# Fitting a minibinder to a DjlA N-terminal domain

How does a small protein cover a surface that is greasy in one place and charged right beside it? This site offers a helix rich in isoleucine and alanine, a polar helix carrying both acids and bases, and exposed backbone at the ends of the chain. A binder has to shield the hydrocarbon from water while finding partners for any polar groups it buries.

Our target is a co-chaperone DjlA N-terminal domain-containing protein from Gammaproteobacteria, possibly just one domain of it, and our binder has 67 residues in three helices. Every structure and every shift in binding here comes from computation, with nothing measured.

Target sequence: MFLYLLPDAEQATFLKVARLMSVSDNTLLWDGKAHDELTGDTDLSNVSLAESEHERAIFDNFARECGKVYRADGVTKDLLARLKQLPLLRQADPDERARVACDLLGTLVDDTLTESMQPSSPKVMLYELMLLALADGEVSSVEEAQLRWLADRFGVDPYTYADLLERAMSINAEASRTIAIILE

Starting binder: SIKTYEDLLAEYIVQQLEYLIRNPEQFTPDQKERLIALLNEVKAILEGMGDQDKVRRTEALIAKLRQ

Co-folded model of the target and the binder:
Amino acid sequence: MFLYLLPDAEQATFLKVARLMSVSDNTLLWDGKAHDELTGDTDLSNVSLAESEHERAIFDNFARECGKVYRADGVTKDLLARLKQLPLLRQADPDERARVACDLLGTLVDDTLTESMQPSSPKVMLYELMLLALADGEVSSVEEAQLRWLADRFGVDPYTYADLLERAMSINAEASRTIAIILE
Amino acid sequence: SIKTYEDLLAEYIVQQLEYLIRNPEQFTPDQKERLIALLNEVKAILEGMGDQDKVRRTEALIAKLRQ
């Protein structure tokens, strides 16, 4: 991991972005119910995101690398507030989820931050976010949209983006194969 | 200044095993023994890197598997 190379302000931004990406494609629940459980009695305004202990443990591991206790989950609240503004039929649409997540990214990664970032920081952030996405499984369409949004915002060219992703995938695949062999 | 592939792999294996070893009861005694062997190899790499936090985390995982 290269998170220790980021200054404190960039680590704080990284954790907000990482939290958003970790929850942005999670299953929506309406009044605690999945889409196939909805009835006429369901309170459709009571929206939440499902999160497993495994998903939370992945994020907490990245937060620990920054030496921080992540204190506020305001990112999840902001995401849900934005999703609630959509019509019900669009709240679970992957394209709408990706657009809403990228809009929220724009508030987390503002011009002040991008103007003050160290030259190496964009690549470090992208690489570590790719590792986070891969640790939870394959990179989803919602996660990929966010990674590409960040690459564009940071001025990271497509060739460098592909190289970073290949490196993250190689580490993930080797670790997964080693563990699978050990457990056979 | 740049971590080796082996260093990055060791760090990532610890992270992945922390997710899996949350419930050590899922593993057979033979699987636990093999996981401890892997964790000891990874620990040696992390010690060589000077990463005391990940060394302690690896030791905690080994302790969980030995219960």

All mutations are in the binder. Each mutant is built on, and compared with, the best design so far, which we call the template.

## The target's N-terminus and polar helix

We begin with p.Glu11Val and p.Glu18Ser, which together leave predicted affinity about where it was. The binder's Glu11 hydrogen-bonds to the backbone of target Met1, whereas valine only grazes that residue. Serine gives up a faint contact with target Asn61. Neither glutamate seems essential in this setting, and the template stays.

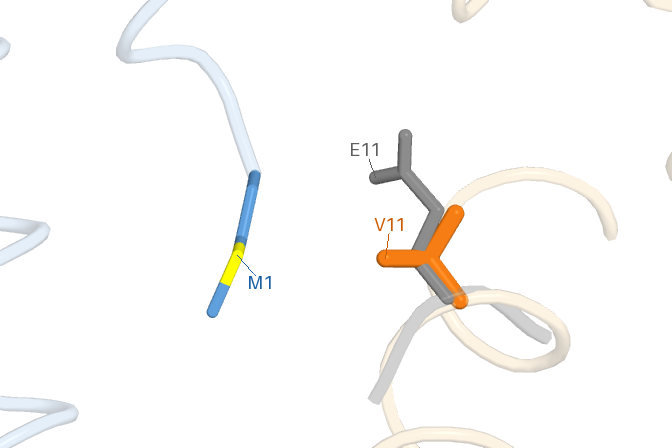
The p.Glu11Val mutation beside target Met1, with the old side chain gray, the new one orange and the target blue. The close-ups each come from a single predicted structure, whose polar contacts are dashed; a bond that most other predictions lack is treated as absent in the text.

Combine p.Glu11Ala with p.Arg57Gly, and the mutant is predicted to bind far more weakly. Alanine loses the bond to target Met1, while glycine removes an arginine that hydrogen-bonds to target Asn61, lies against Arg64 and forms a salt bridge with Glu65. Since valine was tolerated at position 11, suspicion falls on the glycine, which could also loosen its helix, but the pair cannot prove that.

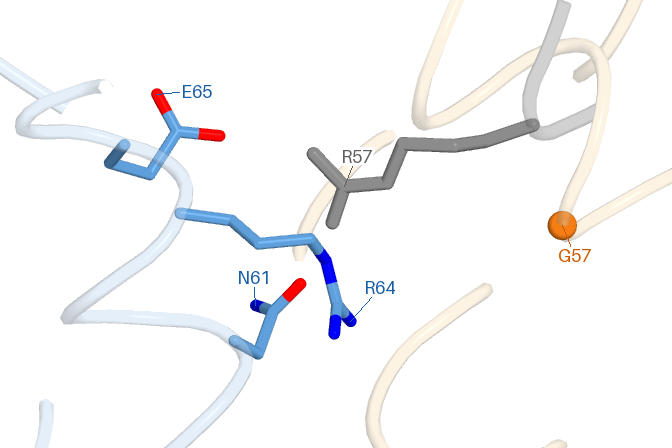
The p.Arg57Gly mutation with target Asn61, Arg64 and Glu65.

The mutant carrying p.Glu11Met and p.Arg22Tyr comes out behind in the prediction. Methionine rests on target Met1 without the hydrogen bond. Tyrosine gives up the arginine's contact with target Ala57 and only brushes Glu53. Either exchange could be responsible.

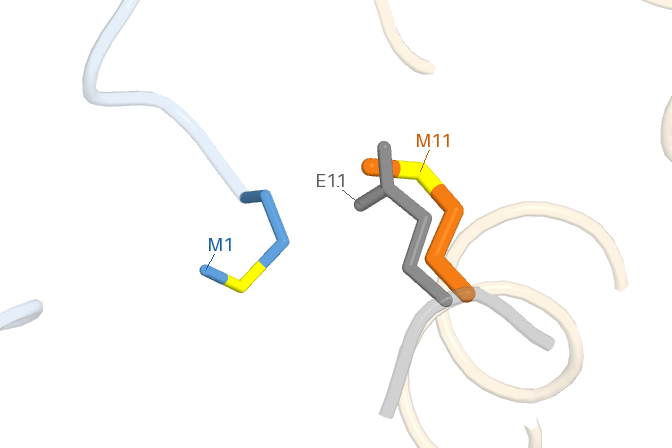
The p.Glu11Met mutation next to target Met1.

On its own, p.Gln15Asn is predicted to be harmless. The shorter amide still lies against target Asn61, which may be why little changes. The salt bridge from binder Asp53 to target Arg64 disappears at no evident cost. We keep the template.

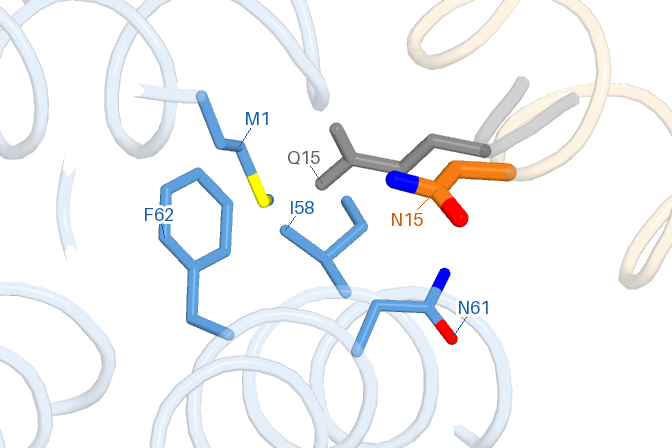
The p.Gln15Asn mutation among target Met1, Ile58, Asn61 and Phe62.

With p.Glu6Pro, the prediction is essentially a tie. Neither side chain makes a lasting contact with the target, although some contacts shift elsewhere. Proline usually disrupts a helix, but it is often accepted near the start of one, as it seems to be here. The template is unchanged.

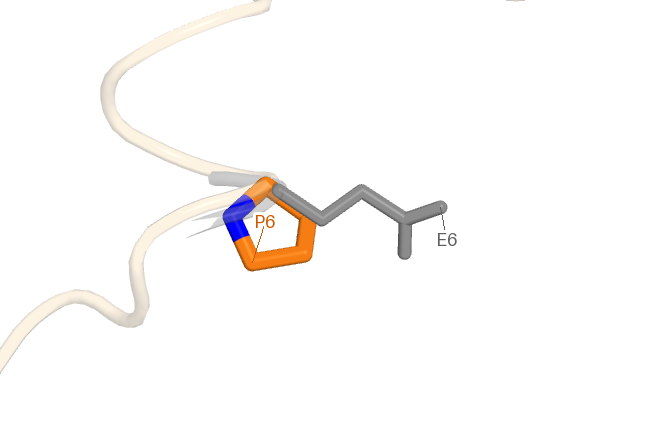
The p.Glu6Pro mutation, with no target residue near enough to draw.

Next come p.Lys3Met and p.Leu17Ile, and predicted affinity holds roughly steady. In the binder's opening loop, Lys3 hydrogen-bonds to the backbone of target Met1 and leans on Tyr4; methionine settles against target Phe2 instead. Isoleucine preserves the leucine's contact with target Ile179. New nonpolar contact may offset what is lost, but neither mutation is adopted.

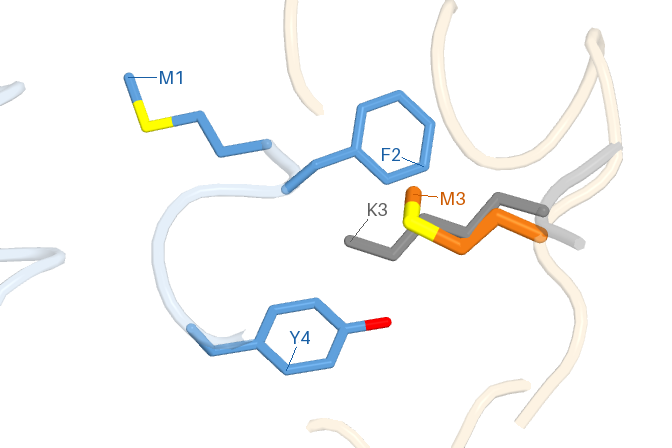
The p.Lys3Met mutation with target Met1, Phe2 and Tyr4.

## Along the target's C-terminal helix

Together, p.Tyr5Ser and p.Leu35Gln are predicted to destabilize the complex severely. In the template, Tyr5 covers target Ile171 and Glu174, and the binder's Leu35 meets target Ile182 and Leu183. The mutant cannot be placed reliably on the target, so its contacts are unknown. Plausibly, small or polar replacements strip hydrophobic cover from both ends of this stretch, though we cannot divide the blame.

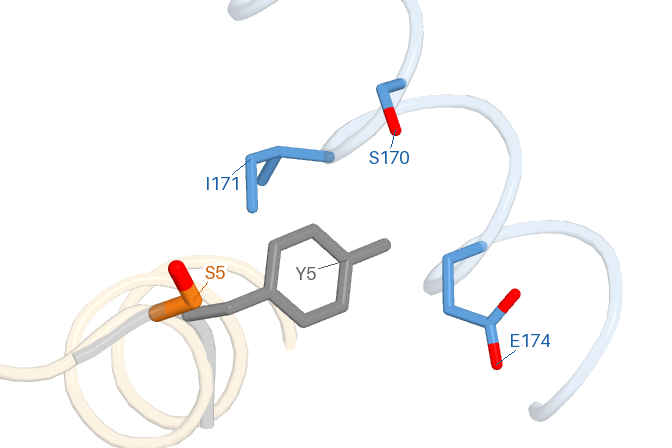
The p.Tyr5Ser mutation, with the mutant laid onto the template's pose, near target Ser170, Ile171 and Glu174.

With p.Ile13Met, the binder is predicted to bind more tightly. Isoleucine, in the first helix, touches only target Ala175, while the longer, more flexible methionine also reaches Thr178 and Ile179. Elsewhere, binder Tyr5 gains hydrogen bonding to target Ser170, and binder Gln16 to the backbone of target Ala135. Better coverage of a largely nonpolar patch is the likely reason. This mutant becomes the template.

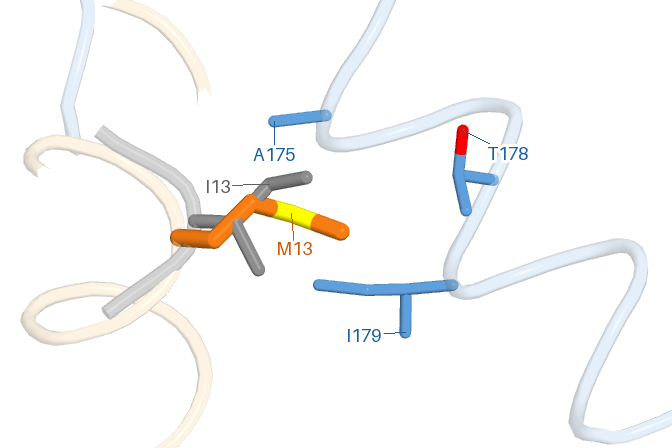
The p.Ile13Met mutation against target Ala175, Thr178 and Ile179.

Add p.Tyr12Arg and p.Val14Phe, and predicted affinity rises. Arginine keeps the tyrosine's contacts with target Leu131, Asn172 and Ala175, including the hydrogen bond to Asn172. It lets go of target Ile171 but bonds to the backbone of Leu131, and binder Gln16 now bonds to target Asn172. Arginine's long stem and hydrogen-donating tip seem suited to this mixed surface. Position 14 has no lasting target contact before or after, yet phenylalanine could act through the binder's fold, so the credit belongs to the pair. Both enter the template.

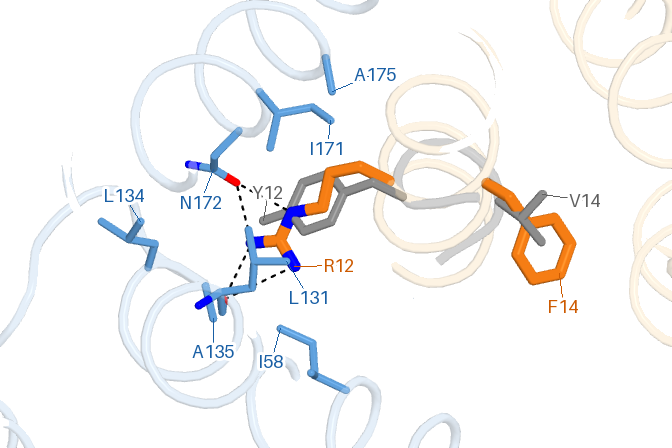
The p.Tyr12Arg and p.Val14Phe mutations, with target residues including Leu131, Ile171, Asn172 and Ala175.

## The flanks of the site

The pair p.Leu8Ile and p.Glu18Ala comes out far behind in the prediction. Isoleucine touches target Phe2 and Ile171 just as leucine does, and alanine gives up only a glancing contact with target Asn61. Binder Arg12 slips off target Ala175, but these modest changes do not explain so large a drop.

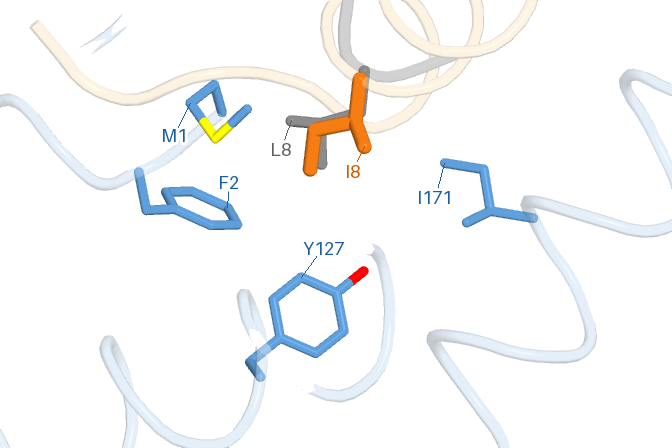
The p.Leu8Ile mutation among target Met1, Phe2, Tyr127 and Ile171.

In the loop after the binder's first helix, p.Phe27Asp is predicted to be harmful. The phenylalanine ring lies on target Leu183, whereas aspartate finds no stable partner, and binder Gln31 also loses its hydrogen bond to that leucine's backbone. A short, charged group is presumably poor cover for a hydrocarbon side chain.

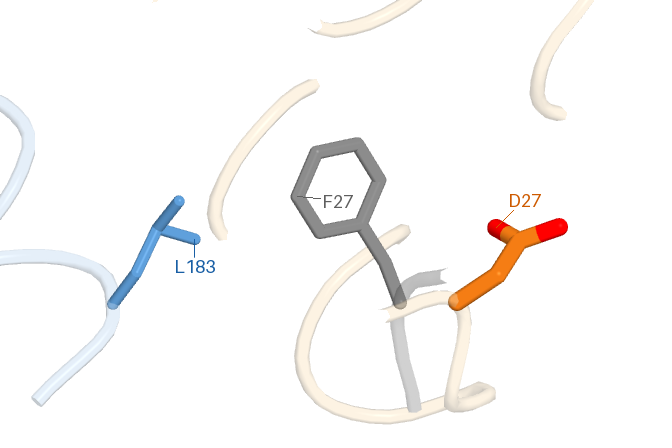
The p.Phe27Asp mutation beside target Leu183.

When p.Glu18Arg reverses a charge on the first helix, predicted affinity falls. Glutamate hardly reaches target Asn61, and arginine actually gains a contact, with target Ala57. However, the template's Arg22 by now forms a salt bridge with target Glu53, and this is lost, as is the contact of binder Arg12 with target Ala175. Perhaps another positive charge one turn away displaces Arg22.

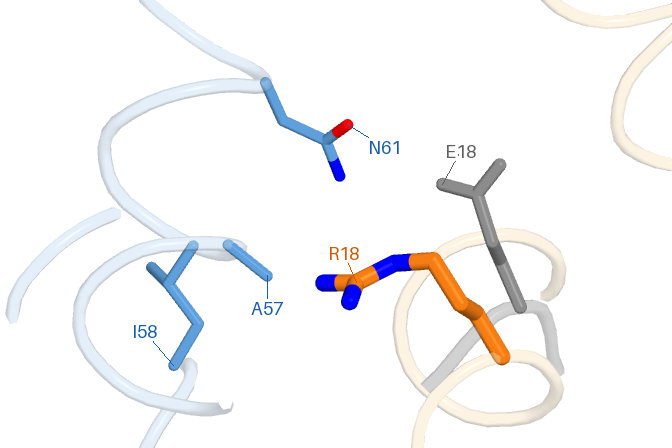
The p.Glu18Arg mutation with target Ala57, Ile58 and Asn61.

A mutant with p.Leu20Val and p.Arg22Asp is predicted to bind more weakly. Position 20 merely trades a light touch on target Ile179 for one on Leu183. Aspartate abolishes the salt bridge to target Glu53 and carries the same charge as that former partner. This looks the likelier cause, although the mutations are not tested separately.

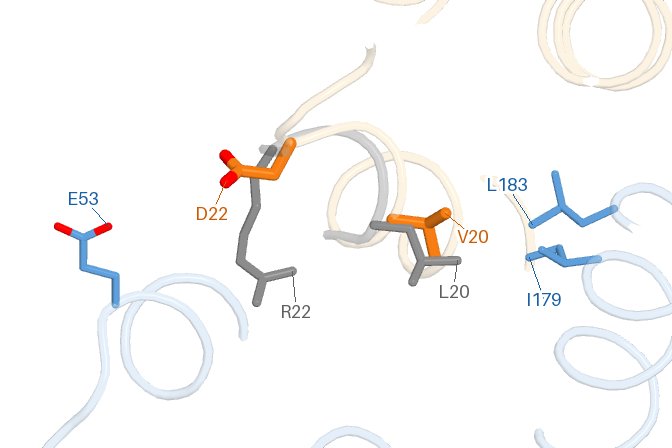
The p.Arg22Asp and p.Leu20Val mutations with target Glu53, Ile179 and Leu183.

Back in the opening loop, p.Lys3Trp makes predicted affinity fall sharply. Tryptophan lies against target Met1 and Tyr4 but lacks the lysine's hydrogen bond to the Met1 backbone. Methionine also gave up that bond, on an earlier template and without evident cost, so the bond alone is a poor explanation. The bulky, rigid ring may be hard to accommodate.

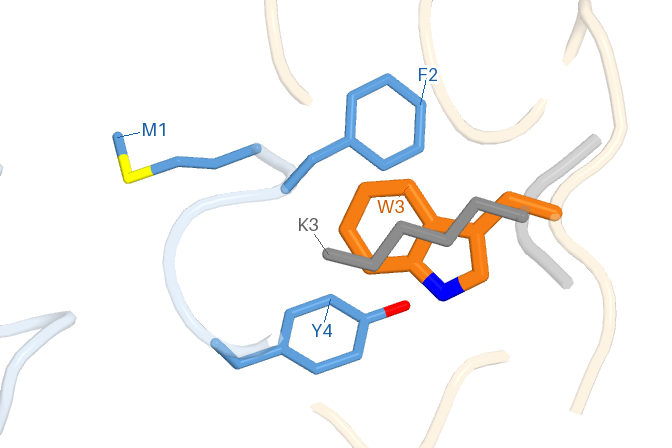
The p.Lys3Trp mutation near target Met1, Phe2 and Tyr4.

On the binder's third helix, p.Arg56Thr is predicted to be neutral. Neither arginine nor threonine engages the target consistently, so there is probably little to gain or lose. The template keeps its arginine.

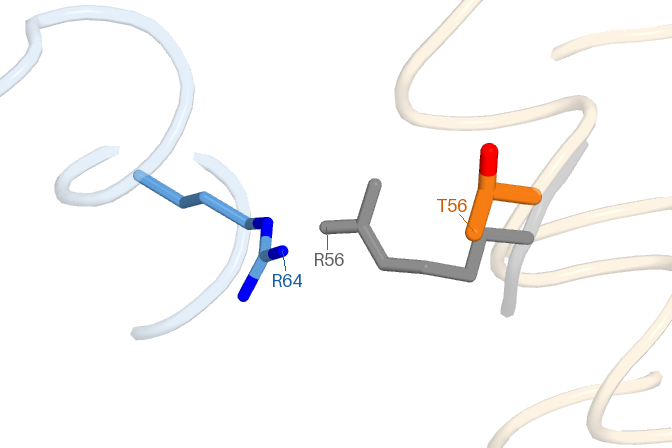
The p.Arg56Thr mutation with target Arg64.

## The target's C-terminus and the Arg64 patch

The mutation p.Gln31Ile, in the second helix, is predicted to destabilize the complex. Glutamine both rests on target Leu183 and hydrogen-bonds to its backbone; the isoleucine side chain cannot make that bond and scarcely reaches the leucine. Binder Phe27 also parts from target Leu183, and binder Arg34 from target Ile182. The amide may hold this whole corner in place, and new contacts from binder Leu38 apparently do not compensate.

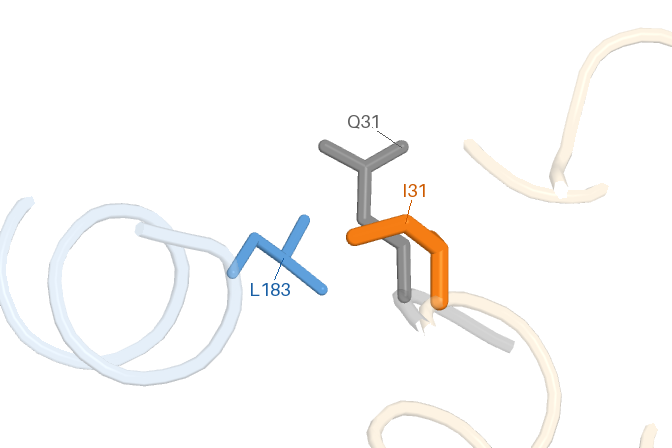
The p.Gln31Ile mutation next to target Leu183.

Put p.Phe27Arg together with p.Asp53Ile, and the mutant is predicted to bind much more weakly. Neither new side chain stays in touch with the target, so the ring on target Leu183 and the salt bridge to target Arg64 are both gone. This fits the idea that charge is unwelcome at binder position 27, although the share due to position 53 is unknown.

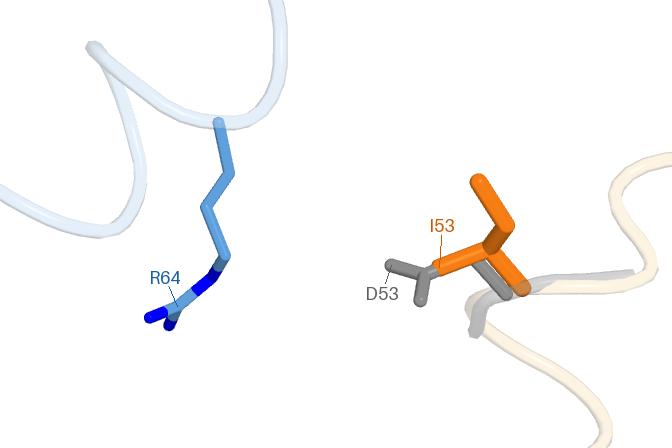
The p.Asp53Ile mutation beside target Arg64.

With p.Arg34Glu and p.Asp53Gly, the mutant comes out behind in the prediction. The binder's Arg34 hydrogen-bonds to the backbone of target Ile182 and Glu184. Glutamate cannot donate such bonds, only skims Ile182 and may be repelled by the acidic end of the chain. Glycine loses the salt bridge to target Arg64, and binder Arg57 loses its bond to target Asn61. Either mutation could account for the result.

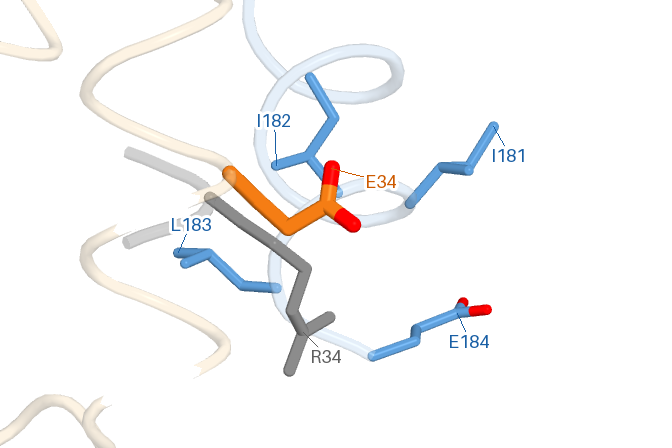
The p.Arg34Glu mutation with target Ile181, Ile182, Leu183 and Glu184.

## The interface as a whole

The best design carries p.Ile13Met, p.Tyr12Arg and p.Val14Phe. It comes out far ahead of the starting binder in the prediction, and its interface is modelled with confidence.

Final binder: SIKTYEDLLAERMFQQLEYLIRNPEQFTPDQKERLIALLNEVKAILEGMGDQDKVRRTEALIAKLRQ

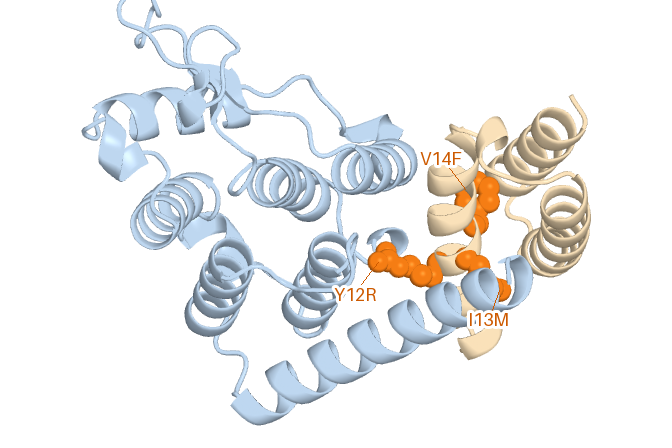
The final complex, with the target pale blue, the binder pale orange and the side chains that differ from the start as orange spheres.

So what does this target want? The predictions favor nonpolar cover along its C-terminal helix, from Ile171 to Leu183, supplied by the binder's Tyr5, Leu8, Leu9, Met13, Leu17, Phe27 and Leu35. Single mutations make the clearest case for a long, flexible hydrophobic side chain at position 13 and for keeping the ring at 27.

They also favor hydrogen-bond donors facing the target's exposed backbone: glutamine at binder position 31 and, on the evidence of paired mutations, arginine at 34 and at 12, the latter alongside Phe14. Across from the polar helix, they appear to favor the binder's Arg22 near target Glu53 and its Arg57 near target Asn61. Binder Asp53 complements target Arg64, though that bridge is sometimes lost without a predicted penalty.

Binder positions 6 and 56 look forgiving. The predictions argue against tryptophan at position 3, arginine at 18, charge at 27 and isoleucine at 31. With less certainty about the individual culprit, they also discourage small or polar replacements at 5 and 35, acids at 22 and 34, glycine at 57, and isoleucine at 8 combined with alanine at 18.